Engineer: This site on a cytoplasmic chaperone of the TorD family, from Desulfovibrionaceae, mixes greasy helical surfaces with charged side chains and exposed loop backbone. How does a nanobody cover the first while satisfying the rest?

The target: MTDKNTNTPTSEEENLDQVCLLNCIELCAIIFRGINPEECAALLDEGLPELATLSTESLQSLSGPLKDLQTSYPDVTDTFCAELESEYVRLFINSRDGIVAPLYESCYEPGSGRVMGESHVTMSKLLEEAGLAPTGEQASEPMDHLCIELEYLYVLLANGWGGNDEDSLKQARAFAAQKMVWVRKFNEKLADSDAIKFYIAASELLIAMLEEVTSS

The starting nanobody: QVQLVESGGGMVQPGGSLRLSCAASGFFFNFHDMHWVRRAPGKGPEWVSTIDSSGSTTYYADSVKGRFTISRDNAKNTLYLQMNSLKPEDTALYYCAKDGAVLGPSPGGLLYWGQGTQVTVSS

The predicted pose of the binder on its target:
Amino acid sequence: MTDKNTNTPTSEEENLDQVCLLNCIELCAIIFRGINPEECAALLDEGLPELATLSTESLQSLSGPLKDLQTSYPDVTDTFCAELESEYVRLFINSRDGIVAPLYESCYEPGSGRVMGESHVTMSKLLEEAGLAPTGEQASEPMDHLCIELEYLYVLLANGWGGNDEDSLKQARAFAAQKMVWVRKFNEKLADSDAIKFYIAASELLIAMLEEVTSS
Amino acid sequence: QVQLVESGGGMVQPGGSLRLSCAASGFFFNFHDMHWVRRAPGKGPEWVSTIDSSGSTTYYADSVKGRFTISRDNAKNTLYLQMNSLKPEDTALYYCAKDGAVLGPSPGGLLYWGQGTQVTVSS
């Protein structure tokens, strides 16, 4: 079969859309990895506003979710950044009433409540086949952690576009559409909780971003 | 896209100095450890130096310790390598590179590379 014809965006427009999408994936990975206090101001006062502006000129499907995220937080202060960290721990890591929304795919499958399940094993195999491993503090995390799956998706897209590797792009679309479908349940748990607006808006951006990858 | 653009290479005599720069775009620079890697003629990649995201911690290959200094300017999204006391063995194509926020290659290596800047040290 020959290459696609007609209606292909210009390479400048395509690059802008790709940058926007890759930056959104990276932003979500940083948020759900947990934002260090030292990173907070740079992310929320500079990086996120720049990305939101870029999206109005490129990937329109993400501009609404990015604006919602940008408007979900007040002036960035040390007090707010500390609140963001406390909420991260309460929502995703450790709470007296149980974890509000677990960050692991295996927690959303039959037999939920276990980490290191079938999703972990599958991700371990995918990472090994790609020649990848978690680094730093994530080295001890189960491989099906949201931020690990997000960065694996990032790598597939970046390699696909940077190397004109259609197989990597096919894998990225399948990964987003099929393997990361649990993120919808994750979003529902946050939306049904007392989570602060920031994390609910970040989970809405996750959904929009995954839909954009799937339809690309 | 991640873009890493190196500059500052050139020809120098042994004992000379060069300062390499890497302009970064398309990602959140201040959230990533950054690296210099080099490829000498006919050889595979060799890690040279790493600097953590804040710029506070640096690491060097034994072959360059005391001669090379890695630094970064997070406000300018720029990575640097100051190379002093250059030797013919330092002749190589020098790349800046980044790893992922939570992932990296196994075993070793880096996810994204620039196109490189040539450093040639000849008498």
């Amino acid at each position: 079969m020959t290459d696609k014809n007609t209606n292909t965006p210009t390479s400048e427009e395509e690059n802008l859309d790709q940058v926007c999408l890759l930056n959104c994936i990276e932003l979500c990975a940083i948020i759900f990895r947990g934002i260090n206090p030292e990173e907070c101001a740079a992310l929320l006062d500079e990086g996120l506003p720049e990305l939101a502006t870029l999206s109005t000129e490129s990937l329109q499907s993400l501009s609404g979710p990015l604006k919602d995220l940008q408007t979900s937080y007040p002036d960035v202060t040390d007090t707010f950044c500390a609140e963001l960290e406390s909420e991260y721990v309460r929502l995703f890591i450790n709470s007296r009433d149980g974890i509000v929304a677990p960050l692991y795919e295996s927690c959303y499958e039959p037999g939920s409540g276990r980490v290191m399940g079938e999703s972990h094993v599958t991700m371990s195999k995918l990472l090994e086949e790609a020649g990848l491993a978690p680094t730093g503090e994530q080295a001890s995390e189960p491989m099906d952690h949201l931020c690990i799956e997000l960065e694996y998706l990032y790598v597939l897209l970046a390699n696909g576009w940077g190397g004109n590797d259609e197989d990597s792009l096919k894998q990225a679309r399948a990964f987003a559409a099929q393997k990361m479908v649990w993120v919808r349940k994750f979003n529902e748990k946050l939306a049904d909780s007392d989570a602060i607006k920031f994390y609910i808006a970040a989970s809405e951006l996750l959904i929009a971003m995954l839909e954009e990858v799937t339809s690309s | 896209q991640v873009q890493l653009v190196e500059s500052g290479g050139g020809m120098v005599q042994p004992g000379g100095s060069l300062r390499l720069s890497c302009a970064a775009s398309g990602f959140f620079f201040n959230f990533h450890d950054m690296h210099w890697v080099r490829r000498a003629p006919g050889k595979g990649p060799e890690w040279v130096s790493t600097i953590d995201s804040s710029g506070s911690t640096t690491y060097y290959a034994d072959s360059v310790k005391g001669r090379f200094t890695i630094s970064r300017d997070n406000a300018k999204n720029t990575l640097y390598l100051q190379m002093n006391s250059l030797k013919p063995e330092d002749t190589a194509l020098y790349y800046c590179a980044k790893d992922g926020a939570v992932l990296g290659p196994s075993p070793g290596g880096l996810l994204y590379w620039g196109q490189g800047t040539q450093v040639t040290v000849s008498s």

Analyst: It relies mainly on CDR1 and CDR3. All structures and changes in binding here are computed, not measured. Numbering runs sequentially along each chain, without an antibody scheme. Each mutant is compared with the reference, the best design so far.

Engineer: Binder A101, in CDR3, hydrogen-bonds to target E151 through its backbone. What does A101L do?

Analyst: It comes out ahead in the prediction and becomes the reference. Leucine keeps that bond and reaches target A29, I30 and R33, although binder V102 lets go of R33. The larger side chain probably buries helical surface that alanine leaves open.

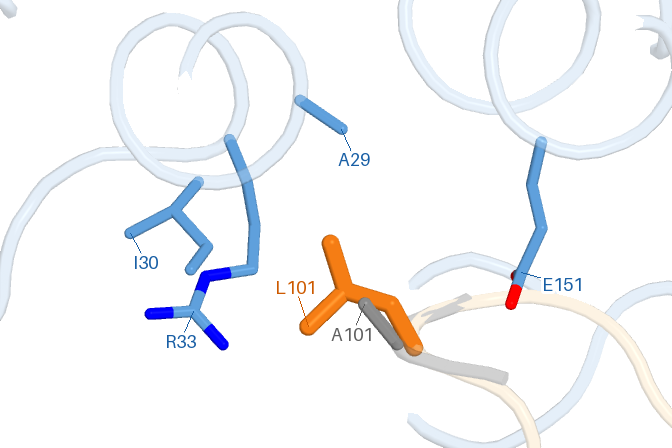
A101L, with the old side chain gray, the new one orange, and target A29, I30, R33 and E151 blue. Each close-up shows one of several predicted models, with close polar atoms joined by dashes; a bond that most other predictions lack is treated as absent in the text.

Engineer: Binder L103 touches target L127, P134, I148, E151 and Y152. What about L103V?

Analyst: The swap is predicted to be helpful and is kept. Valine rests against target A133 and E151, retaining a backbone bond to the latter. It may fit more comfortably, but the contacts alone don't explain the gain.

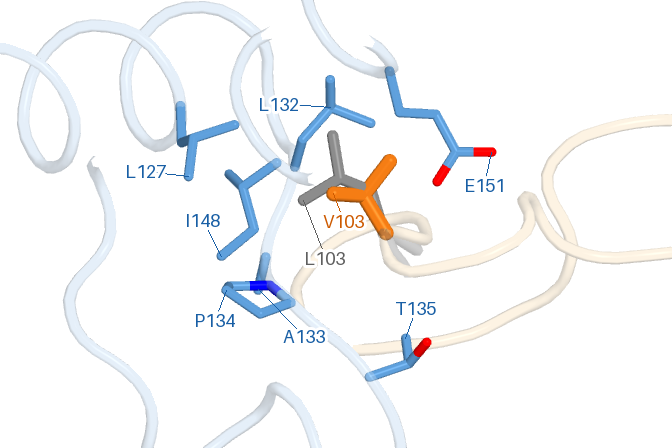
L103V among target L127, A133, P134, I148 and E151.

Engineer: In CDR1, binder F27 only grazes target N23 and E26. How does F27S fare?

Analyst: It is inferior by the score. Serine meets target G47, and binder K98 gains a salt bridge to target E26, but binder F28 loses its backbone bond to that glutamate. The ring may help position the loop.

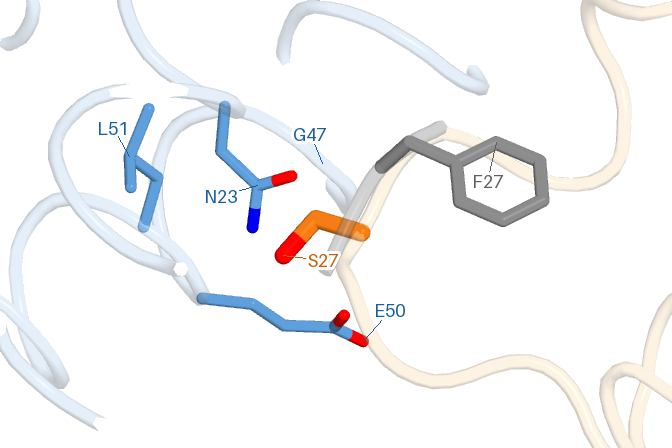
F27S near target N23, G47 and L51, with the old binder laid onto the new pose.

Engineer: Binder L101 lies against target A29, I30 and R33. And L101M?

Analyst: That mutant comes out behind in the prediction. The contacts are unchanged and offer no explanation, though flexible methionine may cost more to hold still.

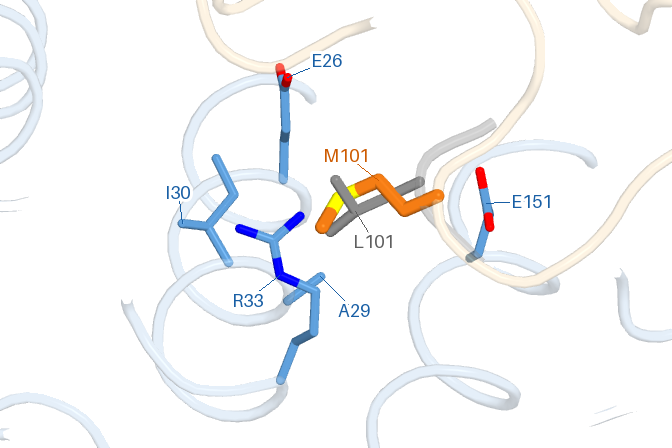
L101M beside target A29, I30 and R33.

Engineer: Binder G100, in CDR3, just brushes target E151. What happens with G100K?

Analyst: It is predicted to be very harmful. No reliable pose emerges, so the cause is uncertain. Despite the nearby acid, the loop may need glycine's small size or backbone freedom.

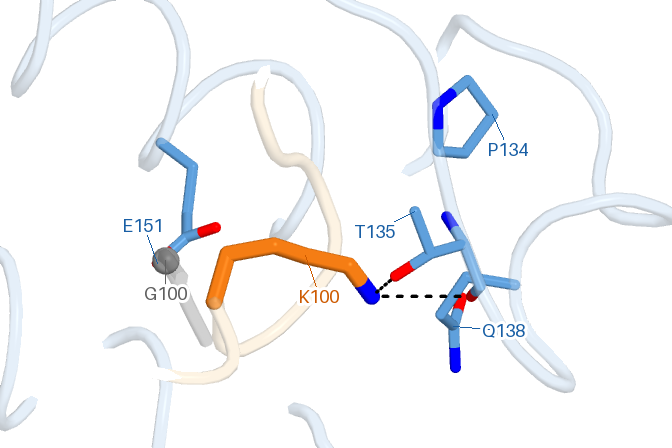
G100K with target P134, T135, Q138 and E151.

Engineer: Back at binder F27, with its light touch on target N23 and E26, what about F27K?

Analyst: It falls far behind in the prediction. Lysine contacts target N23, but binder F28 again loses its backbone bond, and binder L101 leaves target A29 and I30. Both replacements suggest that phenylalanine supports its neighbor's placement.

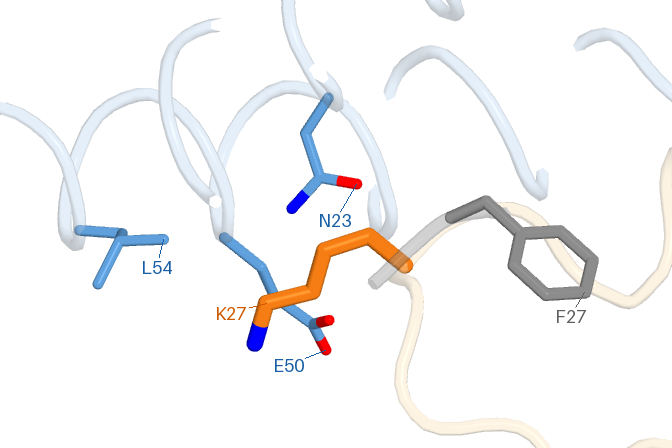
F27K near target N23, E50 and L54, with the old binder laid onto the new pose.

Engineer: Suppose L101R replaces the leucine covering target A29, I30 and R33?

Analyst: The mutant is far inferior by the score. Arginine forms a salt bridge with target E39 but sits close to the positive R33 and loses A29. Repulsion and poorer packing probably outweigh the bridge.

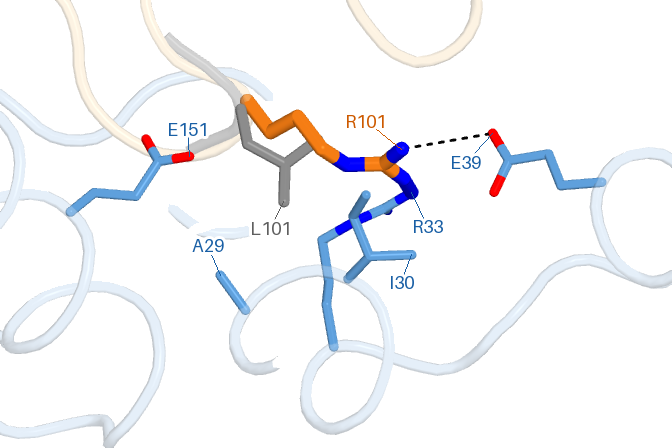
L101R amid target A29, I30, R33 and E39.

Engineer: Binder F28 nestles among target N23, E26, L27, I30, L43 and G47. What does F28R give?

Analyst: A swap predicted to be very harmful, with no dependable placement of the binder. This largely nonpolar pocket probably accommodates a ring much better than a charge.

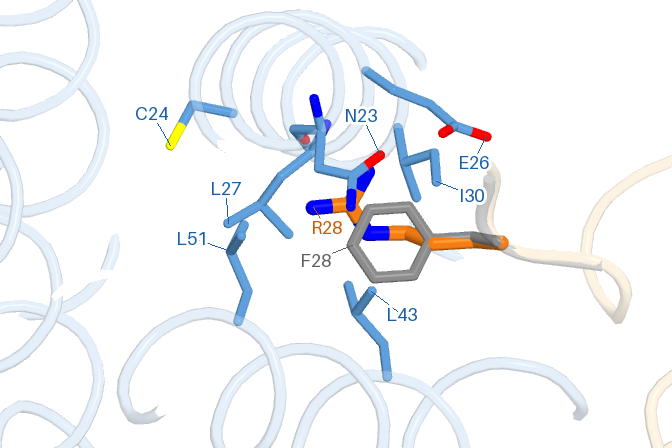
F28R laid onto the earlier design's pose, with target E26, L27, I30 and L43.

Engineer: Binder V102 contacts target Q138, C147, I148 and E151, while its backbone bonds to T135 and E151. How about V102L?

Analyst: It comes out behind in the prediction. Leucine relocates toward target L127 and Y152, while binder L101 takes over the T135 bond and leaves target A29 and I30. The added bulk seems to push the loop out of register.

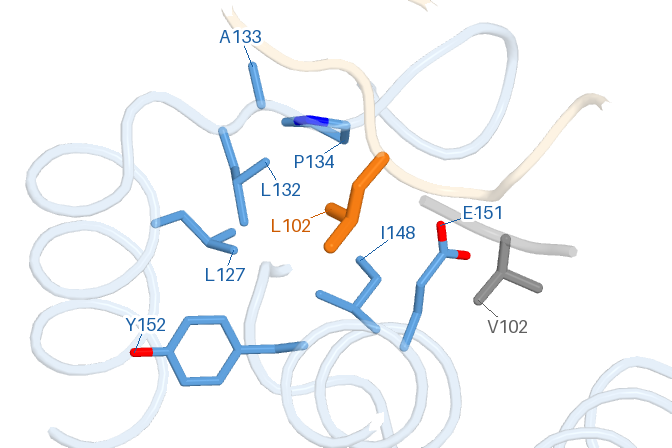
V102L near target L127, I148 and Y152, with the old binder laid onto the new pose.

Engineer: Binder F31, in CDR1, leans on target I30, E39 and L43. What follows from F31R?

Analyst: By the score it is far inferior, and its pose is too uncertain to read. Any attraction to target E39 apparently fails to replace the ring's packing against I30 and L43.

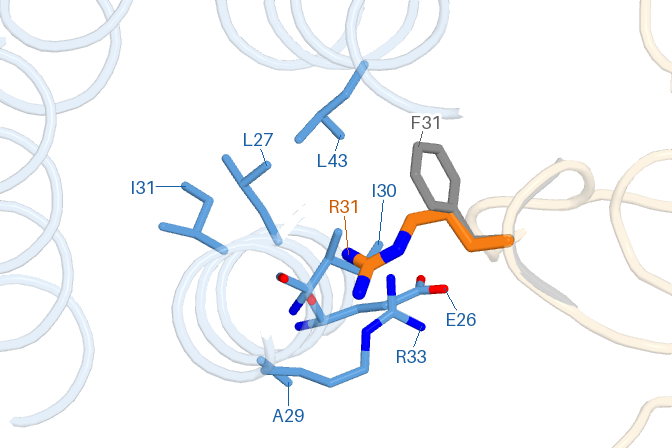
F31R laid onto the earlier design's pose, with target I30, R33 and L43.

Engineer: What if V102F replaces the valine next to target Q138, C147 and I148?

Analyst: That is predicted to be harmful. The pose shifts, and the ring reaches target L127, L132, A133 and Y152. As with leucine here, binder L101 is displaced and binder V103 loses its bond to target E151, again suggesting a size limit.

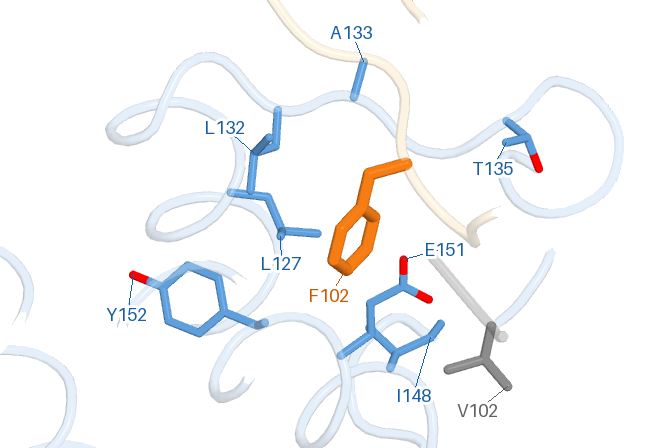
V102F near target L127, L132 and Y152, with the old binder laid onto the new pose.

Engineer: Binder Y112, in CDR3, skims target Y154 and V155 in the reference. And Y112R?

Analyst: The mutant is inferior by the score. Arginine makes only glancing contact with target A158 and N159. Other CDR3 residues gain some packing, so the contacts leave this result unexplained.

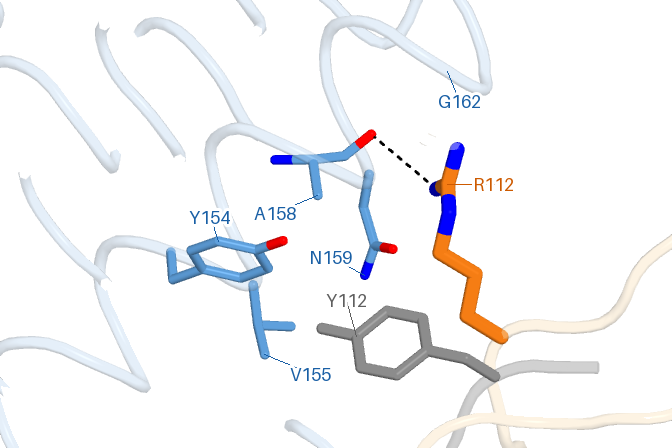
Y112R alongside target Y154, V155, A158 and N159.

Engineer: How does F31K do in place of the ring on target I30, E39 and L43?

Analyst: It comes out far behind in the prediction, without a trustworthy pose. As with arginine, the likely cost is trading nonpolar cover for a flexible, charged chain.

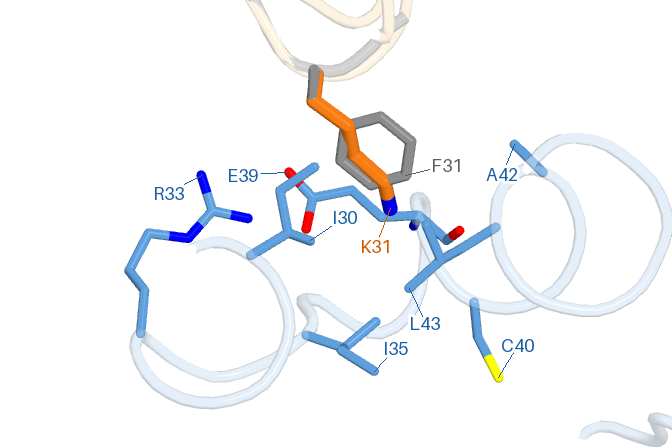
F31K laid onto the earlier design's pose, with target I30, E39 and L43.

Engineer: Binder G104, in CDR3, bonds backbone to backbone with target A133. What does G104A change?

Analyst: The swap is predicted to be harmful. The bond survives, so the contacts give no reason. Perhaps the loop adopts a shape that is easier for glycine.

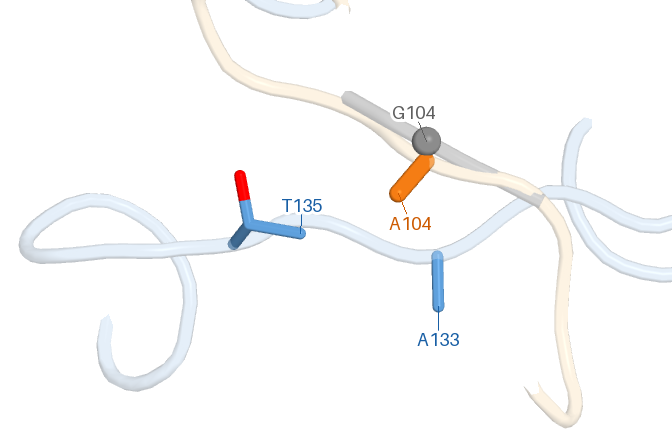
G104A next to target A133 and T135.

Engineer: And G104Y, at that same backbone link to target A133?

Analyst: It is far inferior by the score, although tyrosine keeps the bond and adds contact with target T135. Binder S106 loses its hold on target L132. A position suited to glycine may be strained more by a ring than by a methyl.

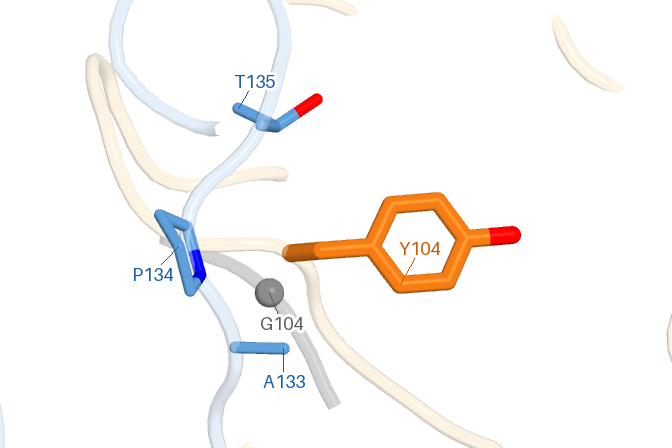
G104Y with target A133, P134 and T135.

Engineer: Binder G26, in CDR1, scarcely reaches target N23 and Y154. What about G26Q?

Analyst: This mutant comes out ahead in the prediction and becomes the reference. Glutamine settles against target V19, probably extending the interface while leaving the other contacts intact.

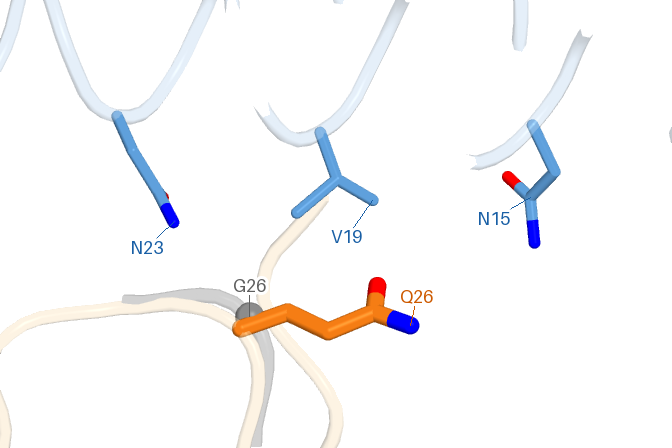
G26Q facing target N15, V19 and N23.

Engineer: Which design stands best overall?

Analyst: The one carrying G26Q, A101L and L103V, which is far superior to the start by the score and has a confidently predicted interface.

Its sequence: QVQLVESGGGMVQPGGSLRLSCAASQFFFNFHDMHWVRRAPGKGPEWVSTIDSSGSTTYYADSVKGRFTISRDNAKNTLYLQMNSLKPEDTALYYCAKDGLVVGPSPGGLLYWGQGTQVTVSS

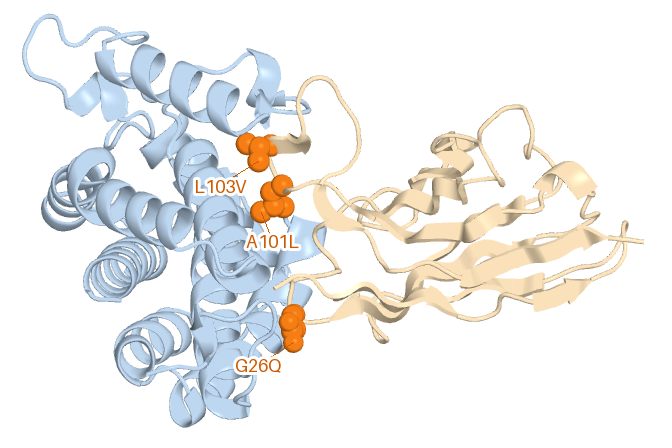
The final complex, with the target pale blue, the binder pale orange, and side chains that differ from the start as orange spheres.

Engineer: So what does this target want from a binder?

Analyst: The predictions favor nonpolar cover around target I30, supplied by phenylalanines at binder positions 28 and 31 and leucine at 101. At the edge, they favor glutamine at 26 and keeping phenylalanine at 27, despite its scant contact.

In CDR3, they favor compact valines at 102 and 103, glycines at 100 and 104, and tyrosine over arginine at 112. This loop's backbone does much of the polar work, bonding to target G131, A133, T135 and E151, while binder H32 and the backbone of F28 bond to target E26.

They argue against extra bulk at binder positions 102 and 104, and against placing lysine or arginine simply because a glutamate is near. Every positive side chain tried comes out behind, even one that forms a salt bridge.